The target is UPF0235 protein E7040_00850, from bacteria.

Target sequence: MTESVESAVTQIEPGIVRIACRVQPRASKQGIRGMHGNAVKVSLNTPPVDGKANAALCAFLADILDLSKSSVSLHSGQTSRDKVVEVCGINQVQAITILQQEVDQNS

Starting minibinder sequence: ESLADIIAEVLRGRKDGDRLEQVEAYRLVLKLVKPVAKRLGFDKKEQRRFLREMMRAVDSAAERKGEEITAEEFAAIMPRVIRRFLRRRARRRQ

This is the structural model for those sequences.
């Protein structure tokens, strides 16, 4: 049974969402691996250096959401594995749908 | 199993005139991704593009109809989206 990602996505304004992420660096493959509490668990293929992990997370999310890199920025968690990413140009239902596909693909 | 059968299966239990809010339509789109991808051999990147194209098609149809589409409209849209996606896919692979 595939985990629901709904709790990870918060609508802030029309066209702006925040996505709660739990980052796992040094992974061999990048992907969304399910849930960690109310956050999507995100594997990244980068060293656990703050700037690189943050950039990789935003780039990965921009890629899977099919948005420009400028649409995706770190909102909180600069030095924590528990990060919140802000995404412009997408609504909550769209973000949930795309993230849910990623979890379904990796289970 | 044909593409028509896959589309009919995700719509099972719905009448043609049943209206689909965006949430419901997207849930149906999600249910299409795996079986269509398995049938046509889509990789993960293609599955992402495919999902995005189906979502766009739902949104475009809903906009023309004033926010919601019917199950019948959903069923009519998806073969067209799949055919268009396959034409683009064939060009990318050349």
């Amino acid at each position: 049974m595939t985990e629901s990602v709904e709790s990870a996505v918060t609508q802030i304004e029309p066209g702006i969402v925040r996505i709660a992420c739990r980052v796992q660096p040094r992974a061999s493959k990048q992907g969304i691996r399910g849930m960690h509490g109310n956050a999507v668990k995100v594997s990244l293929n980068t060293p656990p250096v703050d700037g690189k992990a943050n950039a990789a997370l935003c780039a990965f999310l921009a890629d899977i959401l099919d948005l420009s890199k400028s649409s995706v920025s770190l909102h909180s968690g600069q030095t924590s594995r528990d990060k919140v990413v802000e995404v412009c140009g997408i609504n909550q239902v769209q973000a949930i749908t795309i993230l849910q596909q990623e979890v379904d693909q990796n289970s | 199993e044909s593409l028509a059968d896959i589309i009919a299966e995700v719509l099972r239990g719905r009448k043609d005139g049943d209206r689909l809010e965006q949430v419901e339509a997207y849930r149906l789109v999600l249910k299409l991704v795996k079986p269509v991808a398995k049938r046509l051999g889509f990789d993960k990147k293609e599955q992402r593009r495919f999902l995005r194209e189906m979502m766009r098609a739902v949104d475009s149809a809903a906009e023309r109809k004033g926010e919601e589409i019917t199950a019948e409209e959903f069923a009519a849209i998806m073969p067209r989206v799949i055919r268009r996606f396959l034409r683009r896919r064939a060009r990318r692979r050349q």

All structures and binding effects here are computed rather than measured, so they may be mistaken.

The first design puts asparagine in place of the binder's Tyr26 and histidine in place of Lys44. Predicted binding is far weaker, and the starting design stays. Tyr26, on binder helix 2, rests against target Val93, Gln94 and Thr97, while Lys44, on helix 3, hydrogen-bonds to target Gln105 and Asn106. The variant cannot be placed reliably; small, polar asparagine may cover tyrosine's patch poorly, but either mutation could be responsible.

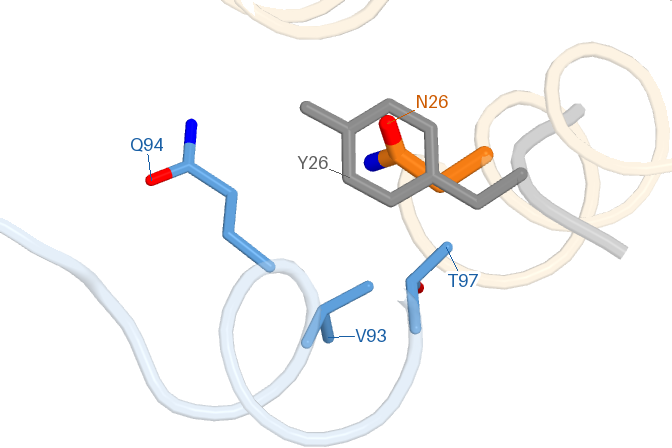
Asparagine in place of Tyr26 beside target Val93, Gln94 and Thr97, with the old side chain gray, the new one orange and target residues blue. In every panel, a dashed line is a polar contact in that particular model; the text counts only contacts that most of the models share.

Next come phenylalanine in place of Leu40 and asparagine in place of Lys44. This design scores above the start, and both mutations carry forward. Binder position 40 has no lasting target contact with either side chain. Asn44 still leans on target Gln105 but lacks lysine's hydrogen bonds, and binder Gln47 loses its backbone hydrogen bond to target Gln101. These contacts do not explain the gain.

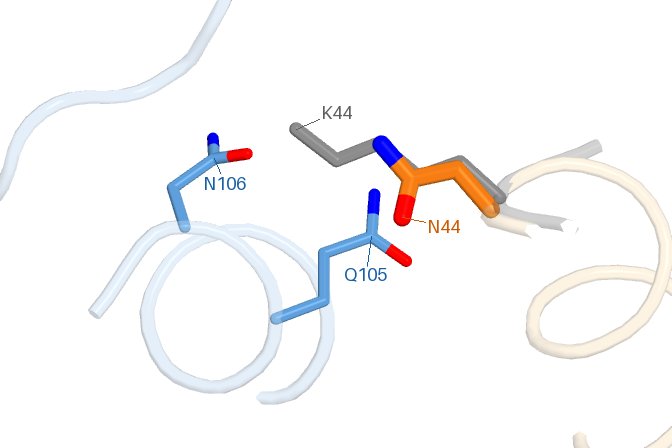
Asparagine in place of Lys44, near target Gln105 and Asn106.

The binder then takes tyrosine in place of Ala25, lysine in place of Arg52, serine in place of Val58 and leucine in place of Pro79. Predicted binding is stronger, making this the best design so far. Of these positions only 52, on helix 3, meets the target: lysine stays against target Asp66 but trades arginine's salt bridge for a hydrogen bond to the backbone of target Ile64. Binder Gln22 gains a hydrogen bond to target Asn91, and binder Lys34 settles against target Asp104. No single mutation can be credited.

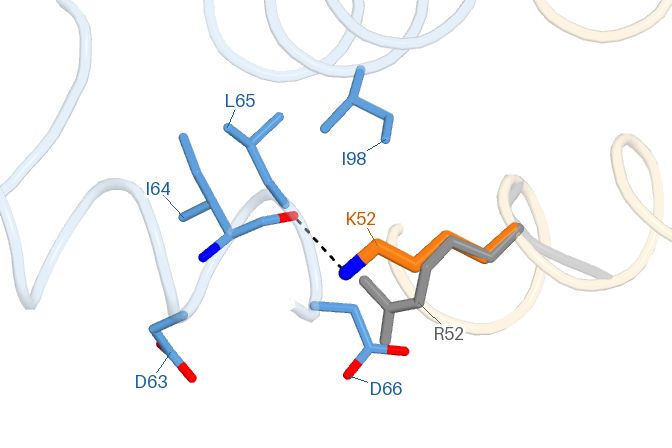
Lysine in place of Arg52, with target Ile64, Asp66 and their neighbors.

Leucine in place of Phe42, with arginine in place of Met55, is predicted to be very damaging and is dropped. The binder's loop residue Phe42 makes no regular target contact, whereas Met55 lies across target Gln94, Thr97 and Ile98. No dependable complex emerges. A charge may be costly on this partly nonpolar patch, though the loop mutation could also matter.

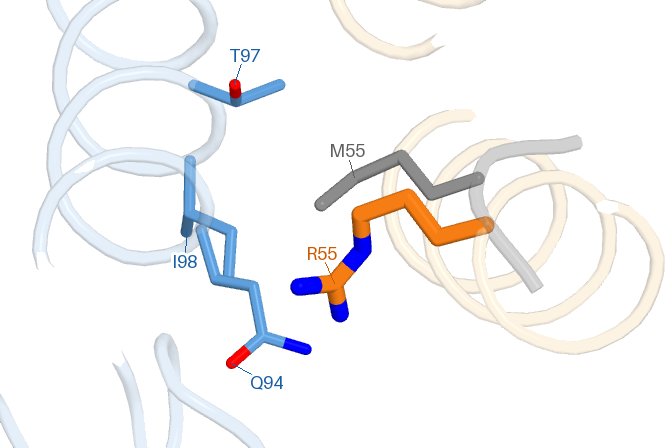
Arginine in place of Met55, by target Gln94, Thr97 and Ile98.

Another design combines phenylalanine in place of Leu30, alanine in place of Lys34, asparagine in place of Gln47 and arginine in place of Leu51. It scores far below the best design so far. Binder Leu30 normally meets target Gln100 and Gln101, Lys34 bonds to the backbone of target Asp104, and Leu51 nestles among target Thr97, Ile98 and Gln101. The new contacts are uncertain, but crowding by phenylalanine and burial of arginine's charge are plausible costs.

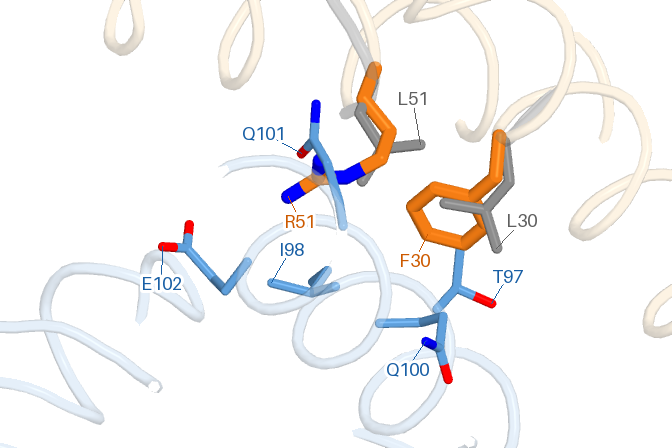
Arginine in place of Leu51 and phenylalanine in place of Leu30, overlaid on the earlier pose near target Thr97, Ile98, Gln100 and Gln101.

With isoleucine in place of Lys34, aspartate in place of Asn44, isoleucine in place of Gln47 and lysine in place of Arg48, the binder is much less likely to bind, by the model. Ile34 gives up the hydrogen bond to target Asp104, and binder Leu51 slips off target Thr97. These losses may outweigh what is added: Asp44 bonds to target Gln105, Ile47 fits against target Gln101 and Gln105, and binder Arg56 pairs with target Asp66. Lys48 preserves the salt bridge to target Glu102.

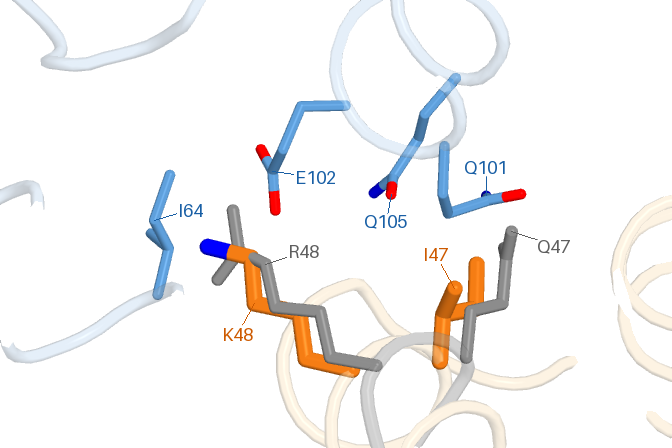
Lysine in place of Arg48 and isoleucine in place of Gln47, with target Gln101, Glu102 and Gln105.

Binder helix 2 next receives leucine in place of Tyr26 and isoleucine in place of Val33. Predicted binding is much weaker, so the pair is set aside. Beforehand, Tyr26 covers target Val93, Gln94 and Thr97, and Val33 touches target Gln101. Both replacements are hydrophobic, and without a trustworthy structure for the variant, the contacts cannot say whether one mutation or the combination is at fault.

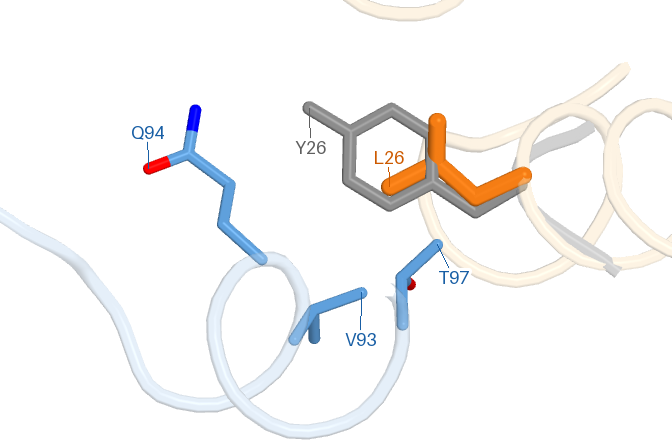
Leucine in place of Tyr26, facing target Val93, Gln94 and Thr97.

The following design has lysine in place of Gln22, tyrosine in place of Gln47, glutamate in place of Lys52 and valine in place of Arg56. It scores far below the best design so far, and the binder sits differently. Lys22 loses the hydrogen bond to target Asn91, Tyr47 bonds to target Asp104, and Glu52 leaves target Ile64 and Asp66 to graze Thr97. Removing positive charges near the target's acidic Asp66 while adding a negative one may drive the shift.

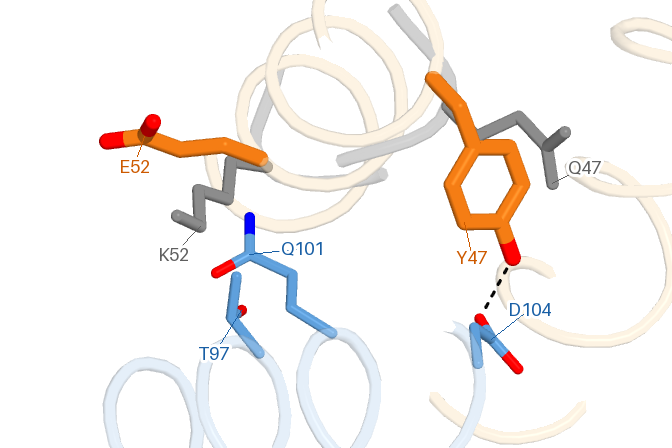
Glutamate in place of Lys52 and tyrosine in place of Gln47, with the old binder overlaid on the new pose by target Thr97, Gln101 and Asp104.

Methionine in place of Tyr26, serine in place of Leu30, histidine in place of Asn44 and tyrosine in place of Met55 are together predicted to be highly damaging. The original binder residues reach along the target helix from Val93 to Gln105, and the variant finds no convincing placement. Serine may leave a gap beside target Gln100 and Gln101, while a rigid tyrosine may not fit where flexible methionine does.

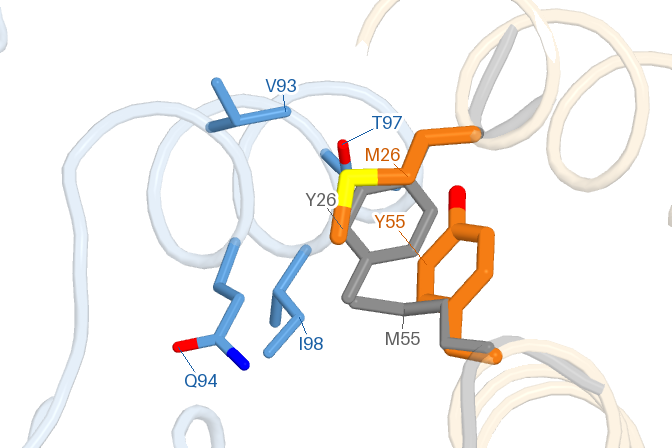
Tyrosine in place of Met55 and methionine in place of Tyr26, superimposed on the earlier pose with target Val93, Gln94, Thr97 and Ile98.

Leucine in place of Tyr26 is now paired with glycine in place of Glu67. The model finds this design more likely to bind, and both mutations carry forward. Leu26 keeps target Val93 and Gln94 but releases Thr97, while binder position 67, in a loop, has no persistent contact before or after. Binder Gln22 now also rests on target Val93, and binder Asp59 hydrogen-bonds to target Gln94. Leucine's smaller nonpolar side chain may let these residues approach, although its earlier result alongside Ile33 shows that the accompanying mutation matters.

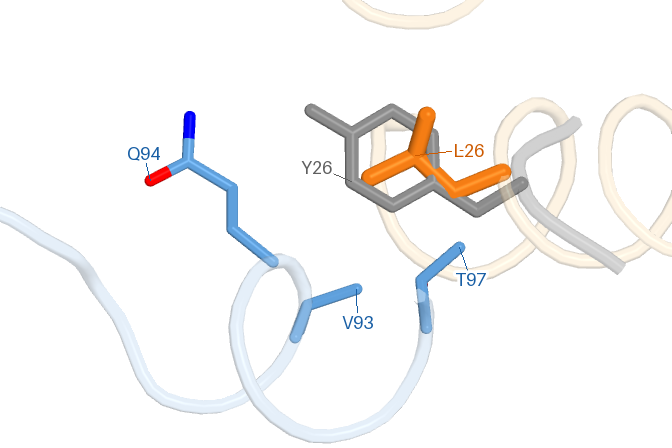
Leucine in place of Tyr26, alongside target Val93, Gln94 and Thr97.

Onto this binder go proline in place of Val33, phenylalanine in place of Leu51, aspartate in place of Lys52 and isoleucine in place of Met55. Predicted binding is far weaker, with no reliable complex to inspect. Proline could disrupt helix 2 beside target Gln101, and aspartate could repel target Asp66. The other mutations reshape the surface that fits target Thr97 and Ile98.

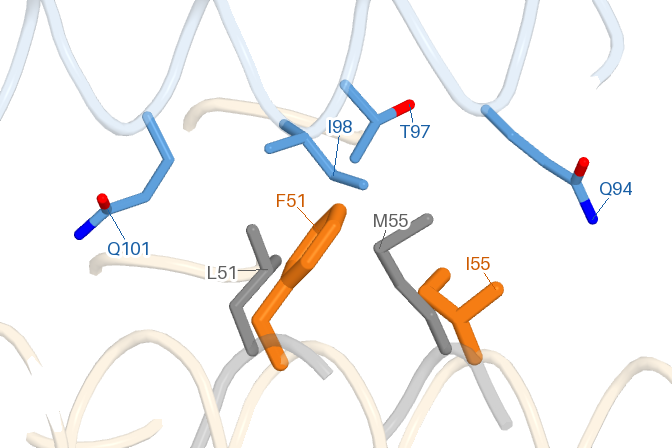
Isoleucine in place of Met55 and phenylalanine in place of Leu51, laid over the earlier pose near target Gln94, Thr97, Ile98 and Gln101.

A design with isoleucine in place of Leu26 and histidine in place of Arg56 scores far below the best design so far. Binder Leu26 sits on target Val93 and Gln94, whereas Arg56 only brushes target Asp66. The new arrangement is unresolved. Isoleucine branches closer to the backbone than leucine and may fit less well, but histidine's share is unknown.

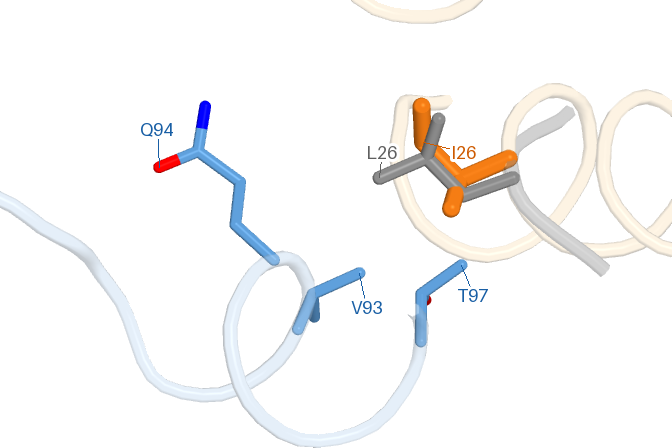
Isoleucine in place of Leu26, next to target Val93, Gln94 and Thr97.

Serine goes in place of both Leu30 and Leu51, and the binder becomes much less likely to bind, by the model. These leucines converge on target Gln101 from separate helices and between them also cover target Thr97, Ile98 and Gln100. The variant has no credible placement, probably because short, polar serines remove much of that nonpolar contact surface.

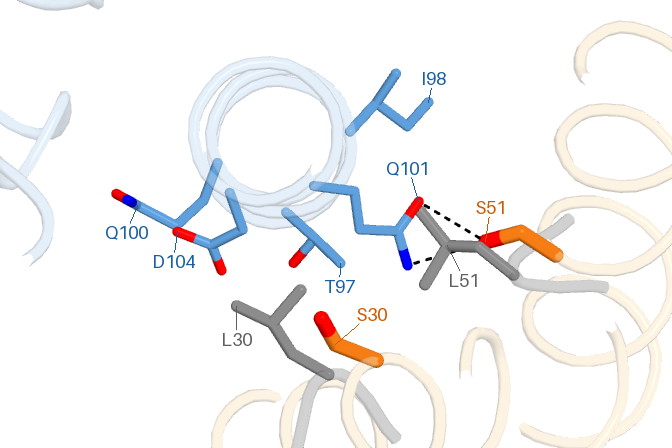
Serine in place of Leu30 and Leu51, around target Thr97, Ile98, Gln100 and Gln101.

The next mutations are alanine in place of Val23, isoleucine in place of Val33, isoleucine in place of Lys52 and glutamine in place of Met55. Predicted binding is weaker. Ala23 scarcely reaches target Val93, and Gln55 retains target Gln94 but loses Thr97 and Ile98. Ile33 still meets target Gln101, and Ile52 adds target Ile98. Binder Leu30 gains target Thr97 and binder Arg48 gains target Asp63 and Ile64, apparently too little to offset the thinner packing.

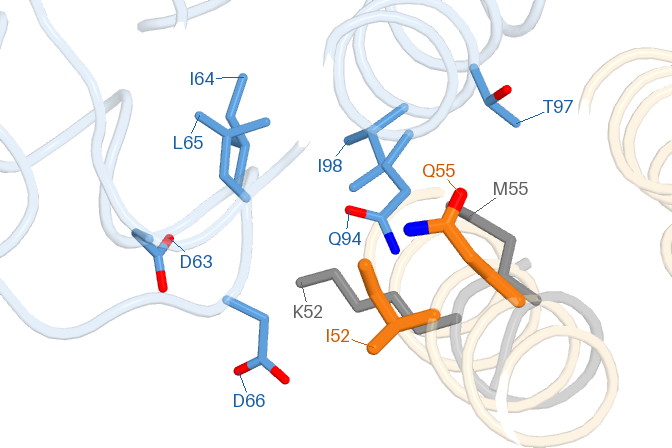
Isoleucine in place of Lys52 and glutamine in place of Met55, with target Asp66, Gln94, Thr97 and Ile98.

Arginine in place of Gln22, together with asparagine in place of Leu51, is predicted to be severely damaging. In the best design so far, Gln22 bonds to target Asn91 and Leu51 lies against target Thr97, Ile98 and Gln101. The variant's contacts cannot be assigned. A polar amide probably substitutes poorly for leucine, though disturbing position 22 may contribute.

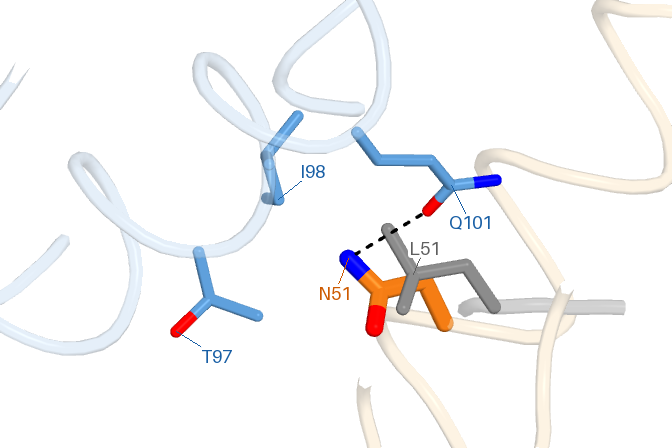
Asparagine in place of Leu51, beside target Thr97, Ile98 and Gln101.

With alanine in place of Val33 and methionine in place of Leu51, the design scores far below the best design so far. Ala33 only skims target Gln101, and Met51 holds target Thr97 and Gln101 but misses Ile98. Binder Gln47 exchanges its hydrogen bond to target Gln101 for contact with Gln105. Both replacements are nonpolar, which suggests that size and shape count here too.

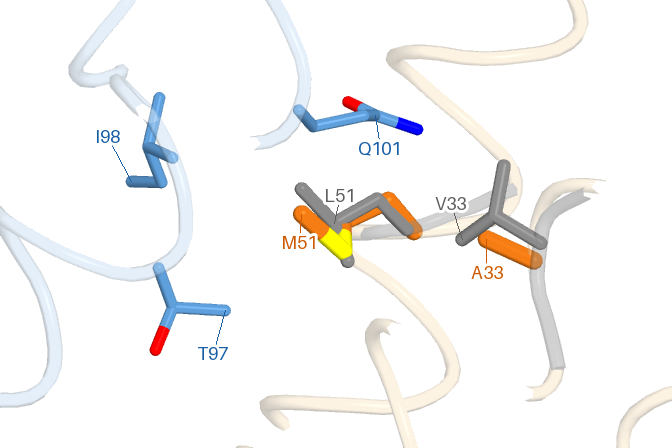
Methionine in place of Leu51 and alanine in place of Val33, near target Thr97, Ile98 and Gln101.

Tyrosine in place of Val23 and histidine in place of Arg48 give weaker predicted binding. Tyr23 maintains contact with target Val93. His48 hydrogen-bonds to the backbone of target Ile64, and binder Lys52 picks up target Ile98, but the salt bridge to target Glu102 disappears. Shorter and mostly uncharged, histidine is a poor partner for glutamate, which may account for the decline.

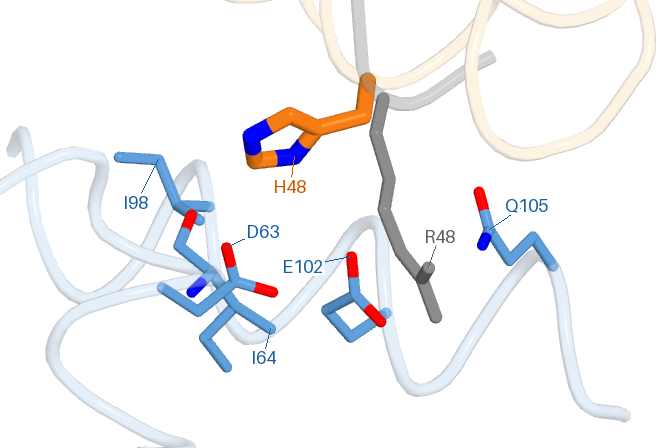
Histidine in place of Arg48, with target residues including Ile64 and Glu102.

Tyrosine in place of Asn44 and threonine in place of Lys52 leave the binder less likely to bind, by the model. Tyr44 has only glancing contact with target Gln105, as does Thr52 with target Asp66. Binder Arg48 gains a salt bridge to target Asp63, but binder Gln47 loses its bond to target Gln101. Threonine may lack the reach and charge that suit this acidic loop.

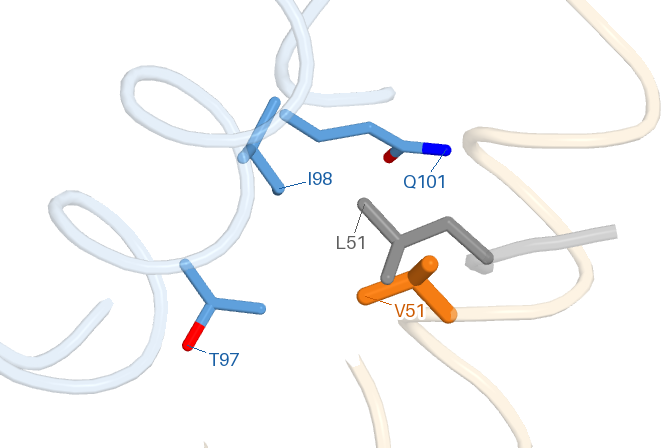
Valine in place of Leu51, by target Thr97, Ile98 and Gln101.



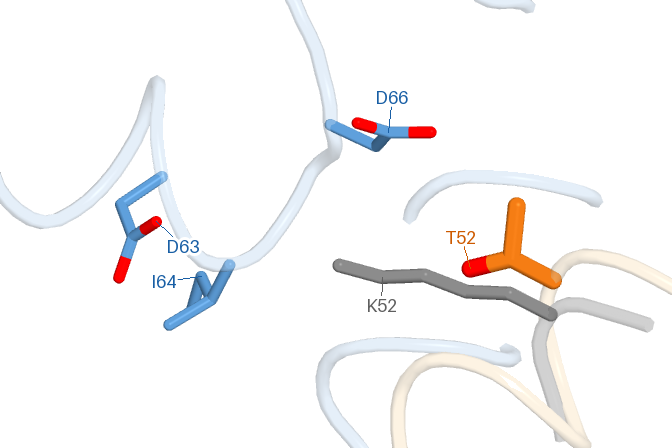
Threonine in place of Lys52, near target Asp63, Ile64 and Asp66.

The best design overall is the one that introduces Leu26 with Gly67, and it also carries Tyr25, Phe40, Asn44, Lys52, Ser58 and Leu79. It scores far above the start, with a confidently modelled interface. A further variant of it, tried just before the Tyr44 and Thr52 pair, has glutamine in place of Asn44 and valine in place of Leu51. Its predicted binding is far weaker and its placement uncertain, perhaps because shorter valine cannot span target Thr97, Ile98 and Gln101, so it too is dropped.

Final sequence: ESLADIIAEVLRGRKDGDRLEQVEYLRLVLKLVKPVAKRFGFDNKEQRRFLKEMMRASDSAAERKGGEITAEEFAAIMLRVIRRFLRRRARRRQ

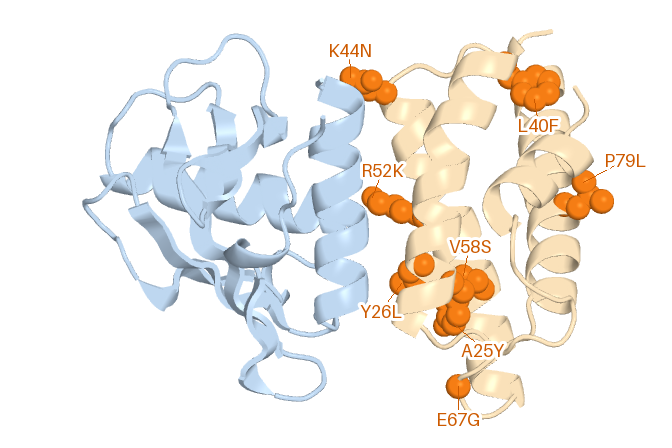
The final complex, with the target pale blue, the binder pale orange and side chains that differ from the start as orange spheres.

The predictions favor a binder whose helices 2 and 3 lay well-fitted nonpolar side chains along the target helix. Binder Leu51 and Met55 cover target Thr97 and Ile98, Leu30 and Val33 flank target Gln101, and Val23 and Leu26 meet target Val93. Leucine at 51 has the strongest support: every design that replaces it scores far lower, although each also carries other mutations.

Around this center, the model favors polar binder residues: Gln22 for target Asn91, Asp59 for target Gln94, Gln47 for target Gln101 and Asn44 beside target Gln105. Long, positive side chains at binder positions 48 and 52 suit target Glu102 and Asp66. The combined mutations argue against polar or charged residues at 30, 51 and 55, aromatic rings at those same sites, and acids at 52. Even a conservative hydrophobic swap can accompany a large predicted loss.